# A helical minibinder against an anti-sigma factor antagonist

The starting design, a 69-residue minibinder, lays two helices against a largely helical face of an anti-sigma factor antagonist from Bacteria candidate phyla. All structures and binding outcomes here come from computation, not experiment.

Target: MSTQLSIAFGESPDPAVKVVTLTGEMDEISLETLKNQMDPVLNDSAIKAVIFDLQNLSFINSKGIGYLVAVHTHLAKDHRKLLLARAQEAVMDVISLVGLTSIIPHFESPEKAFQGAL

Starting design: DEDDEEEIKEIVKRILRILVRHHKKHGPISKEDFKEFLKDFLEMMVDMDADFDEDIAEELIEEAMKELE

Here is the predicted structure of the unmutated complex.
Amino acid sequence: MSTQLSIAFGESPDPAVKVVTLTGEMDEISLETLKNQMDPVLNDSAIKAVIFDLQNLSFINSKGIGYLVAVHTHLAKDHRKLLLARAQEAVMDVISLVGLTSIIPHFESPEKAFQGAL
Amino acid sequence: DEDDEEEIKEIVKRILRILVRHHKKHGPISKEDFKEFLKDFLEMMVDMDADFDEDIAEELIEEAMKELE
Repeated sequence: MSTQLSIAFGESPDPAVKVVTLTGEMDEISLETLKNQMDPVLNDSAIKAVIFDLQNLSFINSKGIGYLVAVHTHLAKDHRKLLLARAQEAVMDVISLVGLTSIIPHFESPEKAFQGAL
Repeated sequence: DEDDEEEIKEIVKRILRILVRHHKKHGPISKEDFKEFLKDFLEMMVDMDADFDEDIAEELIEEAMKELE
């Protein structure tokens, strides 16, 4: 089974902040794997913020954008945060087109996103 | 429970209002593509949050479409 999206959990100075590096493409096929891996993170109340590092994400479609908004919304119910970092130009164009940056903050580095999670 | 259902519903309503107002102001994608995007978002919510169900999603998408007019 070929993988369109690789998911890696990075180190963070604070165990309540989870850094997730996404590599590849985010669409309805690859989202199934992402959903399964994120489910325990999203439902762990000790995790107060999630940072998606998008440096290696080359493509996102409407299903992927819908997922980002849904993660944000689910976390927001418990006053937890979703933050984005390092989106490539093509991905940032899509995110900006629908106004997502008004809802989910985007940062130029995971380090700056970490400061926004505090 | 019913308080949690109302809380998530109100958060989703606020997000939908932001997205709809952005689309009306800028309009960079077609109305049909925007509707599909909103449907995708709400479907993800039904799958992700136990307090958000299909009936709530149908109510909120109808309200969002009226605001687009």

Binder helix 1 runs past the target's K77, T73 and I103. Helix 2 covers the target's surface from K63 to H74, and the following loop reaches H74 and K77. Every mutation is in the binder, and each mutant is compared with the parent sequence, the best design so far.

## Helix 2 and its surroundings

What does F37L/F41L do to the middle of the interface? The mutant ranks lower. In helix 2, position 37 shifts from the target's I65 and G66 to S62 and V98, while position 41 leaves V69 and A70 for I65 and G66. The leucines probably fill this nonpolar surface less fully than the rings do.

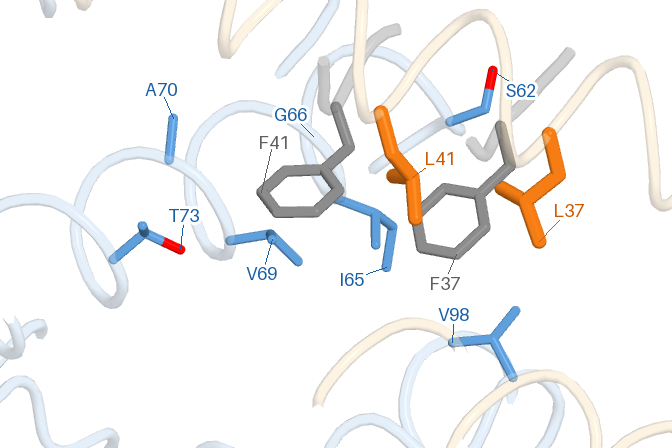
F37L/F41L near the target's I65, G66, V69 and A70, with old side chains gray, new ones orange and target residues blue. Only one of the repeated predictions is pictured each time, with dashes for its possible hydrogen bonds; the text follows the consensus of the predictions, so the two can differ.

How does I15L/D51T fare? Predicted affinity decreases sharply. Position 15 in helix 1 keeps the target's I103 but trades T73 for H72. Loop position 51 loses its salt bridge to the target's K77, and binder D49 stops hydrogen bonding to H74. These modest shifts do not readily explain so large a drop.

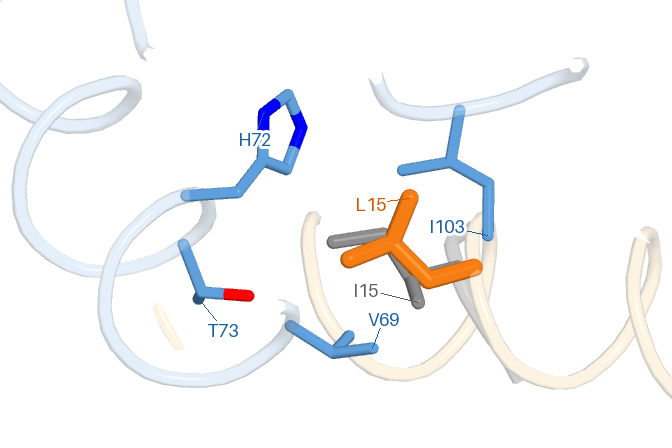
I15L beside the target's H72, T73 and I103.

What follows from P28V/M44K? It is computed to be unfavorable. Loop position 28 still touches the target's L97, but position 44 in helix 2 gives up K63 and G66, retaining only Y67. A positive charge near the target's K35 and K63 is a plausible cause.

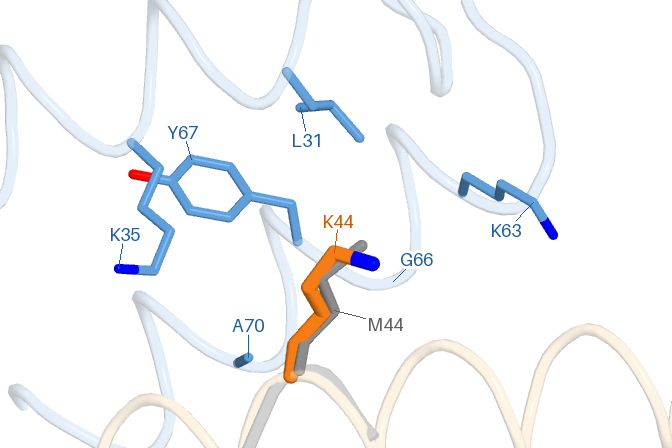
M44K near the target's K35, K63, G66 and Y67.

Where does E43K/D49G rank? It ranks far lower. Position 43 in helix 2 has no lasting target contact either way, whereas glycine at 49 removes a hydrogen bond to the target's H74 and a salt bridge to K77. That loss seems the likelier cause, although the charge reversal may contribute.

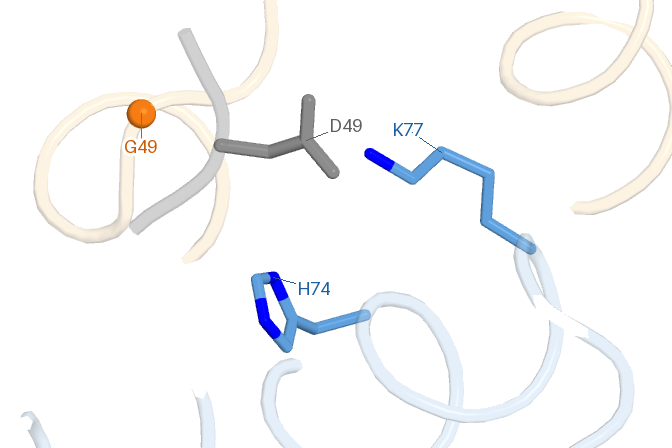
D49G beside the target's H74 and K77.

## The polar edge and the central patch

What is the effect of I8L/D40N? Predicted affinity increases, and this mutant becomes the parent sequence. Position 8 in helix 1 stays against the target's K77 but leaves T73. Position 40 in helix 2 exchanges a salt bridge with the target's K63 for hydrogen bonds to S62 and K63, and binder F37 now reaches V69. An amide suits this polar edge, but the credit cannot be assigned to either mutation alone.

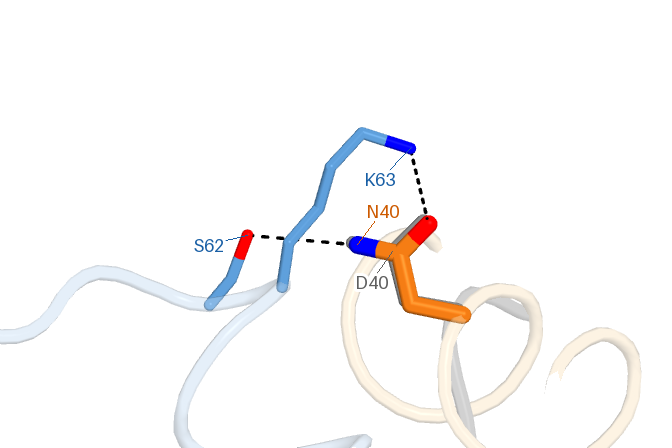
D40N beside the target's S62 and K63.

And P28L/F41Y? The mutant ranks higher, so both mutations are carried forward in the new parent sequence. Position 28 remains against the target's L97. Tyrosine at 41 preserves the ring's contact with V69 and A70 and adds a hydrogen bond to T73. That bond may explain the gain, which comes even though binder H22 stops hydrogen bonding to the target's backbone.

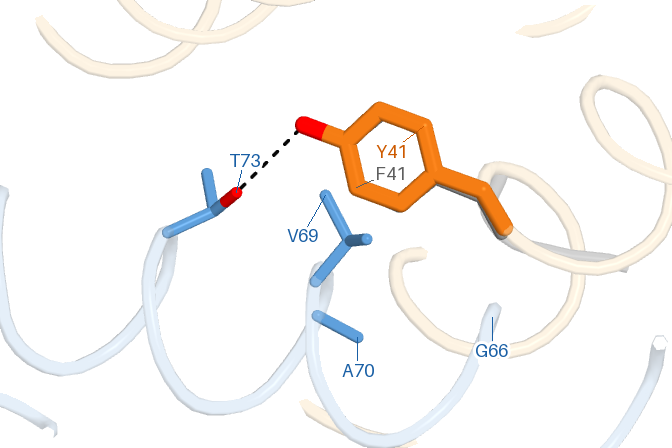
F41Y among the target's V69, A70 and T73.

How does M44N/D49E compare? Predicted affinity is essentially unchanged, and the parent sequence stays. Asparagine at 44 loses the target's K63 but keeps Y67, reaches A70 and hydrogen bonds to K35. Glutamate at 49 reproduces the aspartate's bonds to H74 and K77, suggesting that either acid serves.

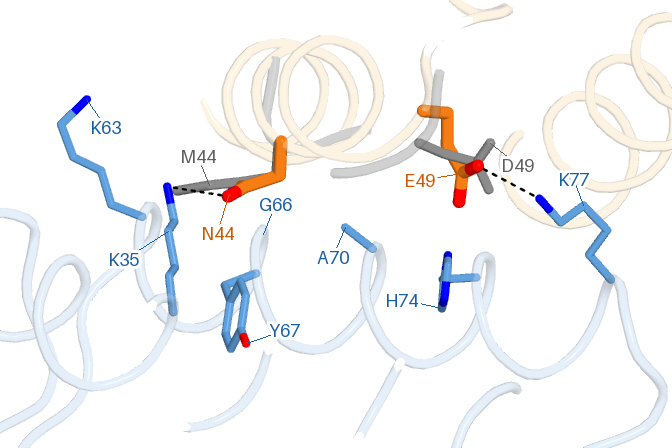
M44N/D49E near the target's K35, Y67, H74 and K77.

What happens with N40P/Y41T? The pair is computed to be strongly unfavorable. Position 40 loses its hydrogen bonds to the target's S62 and K63. Threonine at 41 touches G66 and V69 but abandons A70 and the bond to T73. Proline may also distort helix 2, so both mutations are suspects.

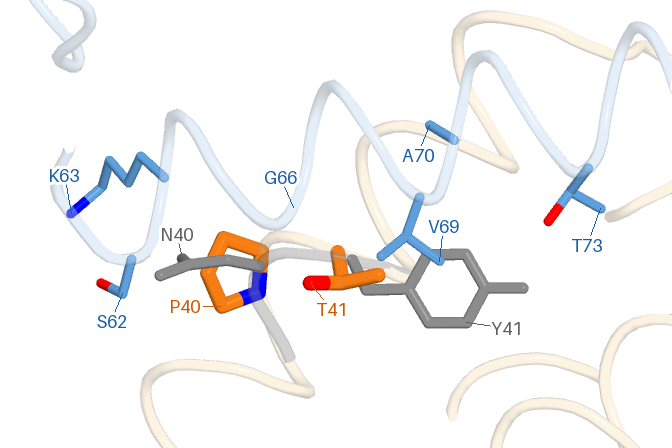
N40P/Y41T facing the target's S62, K63, V69 and T73.

What about E36N/F37A? Predicted affinity decreases. Position 36 in helix 2 only grazes the target's S62 and has little to lose. Alanine at 37, however, forfeits the ring's contacts with I65, V69 and V98, probably leaving that hydrophobic patch poorly filled.

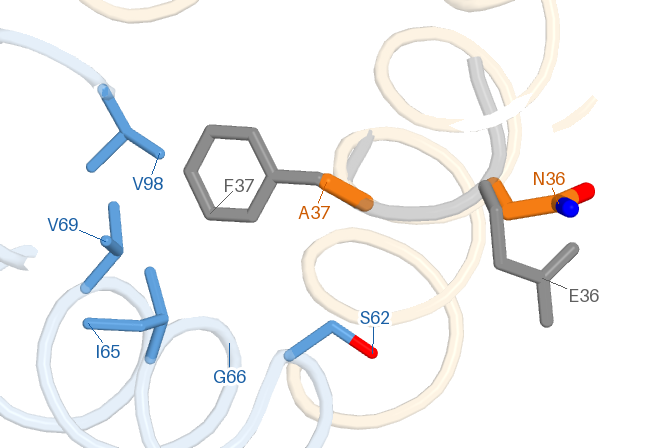
E36N/F37A near the target's S62, I65, V69 and V98.

## Helix 1 and the rim

What does I18F/L19F do in helix 1? The ranking holds about level. Both positions keep the target's I103, while the ring at 18 adds G99 and S102 and the ring at 19 adds V69 and V98. There is room for bulk here, but the wider contact brings no clear predicted benefit.

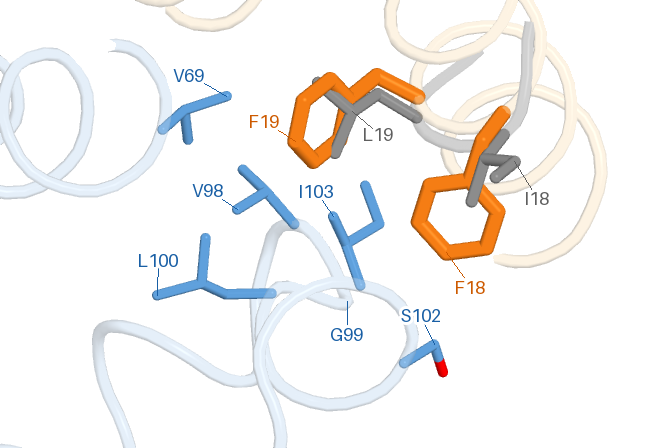
I18F/L19F around the target's V69, V98, S102 and I103.

How does N40D/D51M fare? It is computed to be neutral. Aspartate at 40 hydrogen bonds to the target's S62 and restores the salt bridge to K63, while methionine at 51 gives up the one to K77. The changes may offset each other, or neither may matter much.

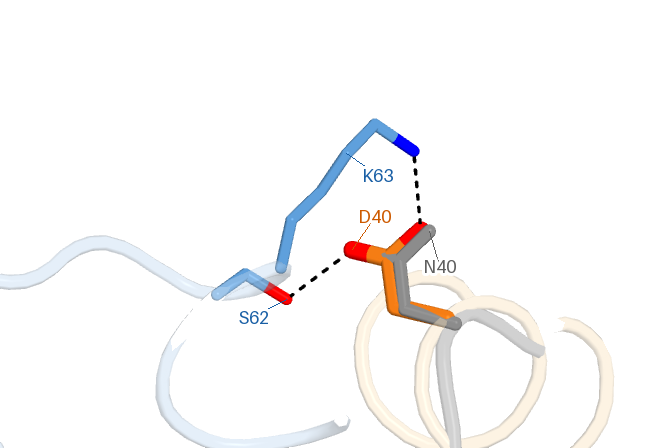
N40D beside the target's S62 and K63.

What comes of L8E/F37K? This mutant ranks much lower. Position 8 still meets the target's K77. Lysine at 37 hydrogen bonds to S62 and keeps V98 but loses I65 and V69. Replacing a ring with a charge on this nonpolar patch is probably costly, though L8E may share the blame.

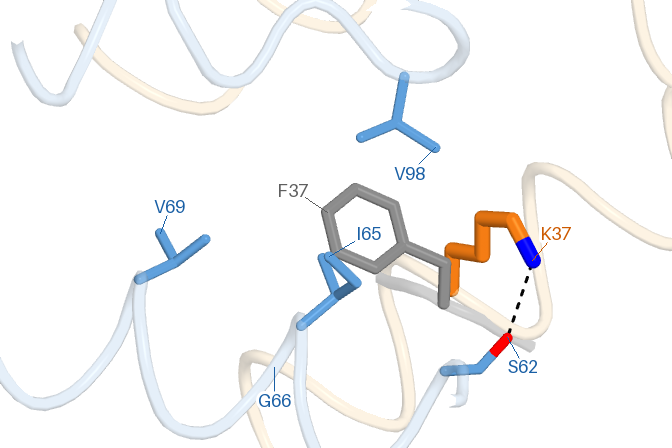
F37K near the target's S62, I65, V69 and V98.

Where does E36D/D51S land? It ranks alongside the parent sequence. Position 36 still only brushes the target's S62. Serine at 51 loses the salt bridge to K77, and binder D49 loses its hydrogen bond to H74. Both bonds appear dispensable, so their loss alone is unlikely to explain the I15L/D51T result.

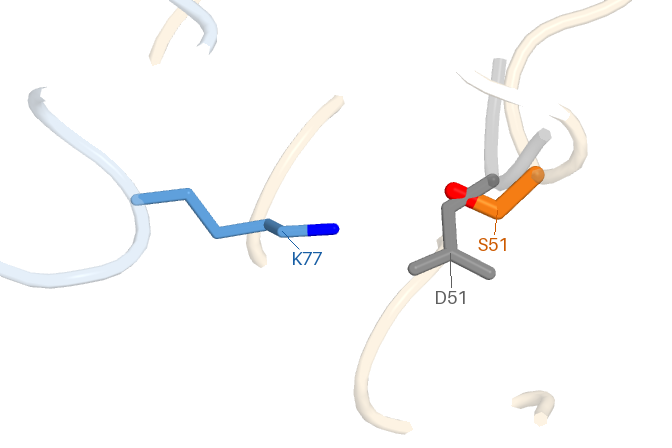
D51S beside the target's K77.

What is the result of H22L/N40E? Predicted affinity hardly moves. Leucine at 22 in helix 1 keeps the target's G99 but loses V98. Glutamate at 40 lies against S62 and K63 and still hydrogen bonds to S62, so this edge seems to accept a longer polar side chain.

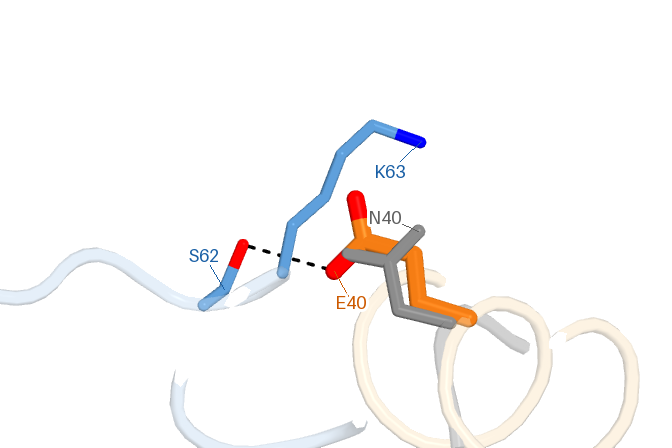
N40E beside the target's S62 and K63.

And E7K/I15A? The ranking is about the same. Position 7 in helix 1 is only marginally in contact with the target's K77, whichever charge it carries. Alanine at 15 leaves T73 and scarcely reaches I103, but binder L8 and I11 move onto T73, perhaps compensating.

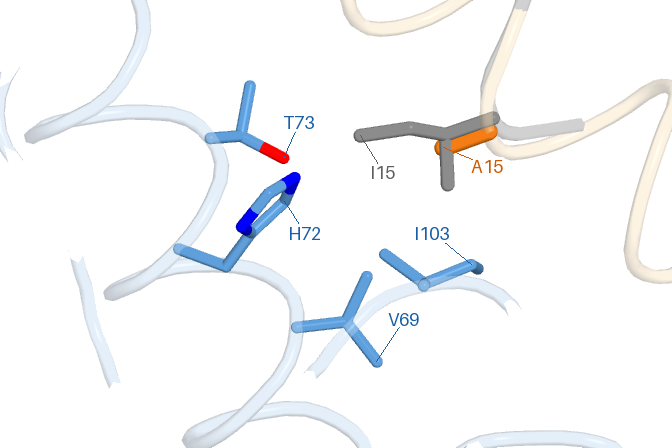
I15A near the target's T73 and I103.

How does E7Y/N40Y compare? There is no clear change in predicted affinity. Tyrosine at 7 settles against the target's K77 and H79. Tyrosine at 40 rests on S62 and K63 without the asparagine's hydrogen bonds, suggesting that those bonds are replaceable.

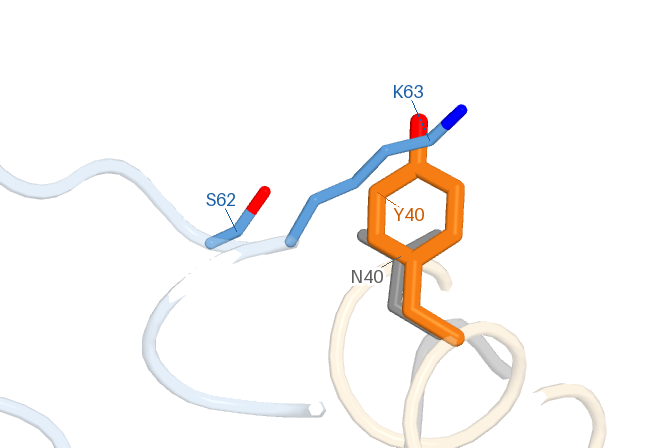
N40Y beside the target's S62 and K63.

What does E7W/I15Y bring? It is computed to be about neutral. Tryptophan at 7 contacts the target's K77 and H79 and hydrogen bonds to the K77 backbone. Tyrosine at 15 keeps T73 and I103 and hydrogen bonds to H72, while binder M48 loses the target's L42. The contacts do not show why the added bonds yield no gain.

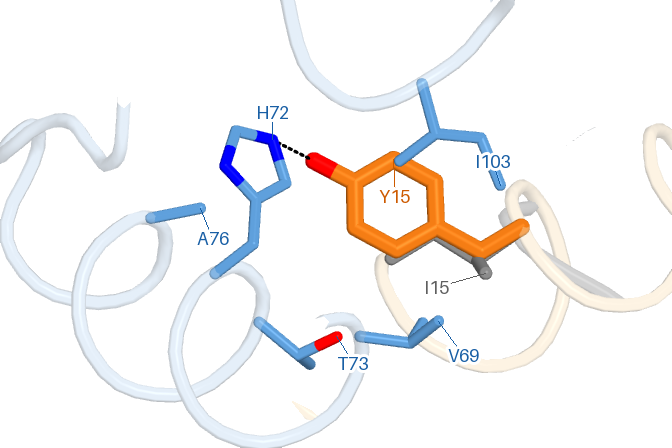
I15Y among the target's H72, T73 and I103.

## The whole interface

The best design carries I8L/P28L/D40N/F41Y. It ranks higher than the start, and its interface is predicted with confidence.

Final design: DEDDEEELKEIVKRILRILVRHHKKHGLISKEDFKEFLKNYLEMMVDMDADFDEDIAEELIEEAMKELE

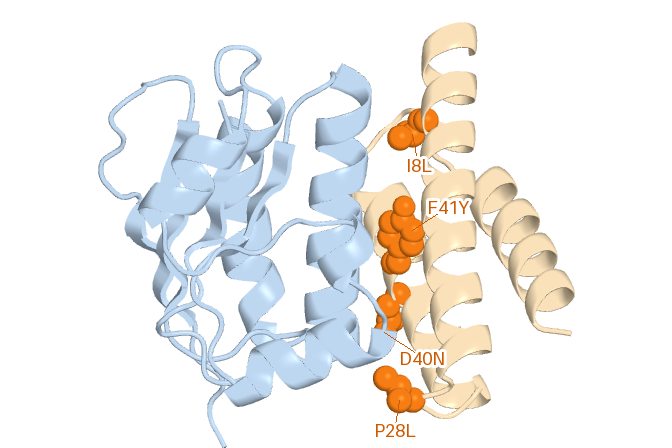
The final complex, with the target pale blue, the binder pale orange and the mutated side chains as orange spheres.

The predictions favor aromatic side chains in the middle of helix 2: phenylalanine at 37 over the target's I65, V69 and V98, and tyrosine at 41 over V69 and A70, bonding to T73. They also favor an acid at binder position 49, facing the target's H74 and K77. Binder M45 and M48 add nonpolar contact around the target's A70, though neither is varied here.

Along helix 1, hydrophobic residues cover the target's I103, and enlarging them brings no predicted gain. Binder positions 7 and 40 accept varied side chains, position 44 accommodates methionine or asparagine, and position 51 can do without its charge.

The predictions argue against smaller or charged replacements for the central rings, proline at 40, lysine at 44, glycine at 49 and the I15L/D51T combination. Because every mutant changes two positions, these preferences for individual residues remain inferences.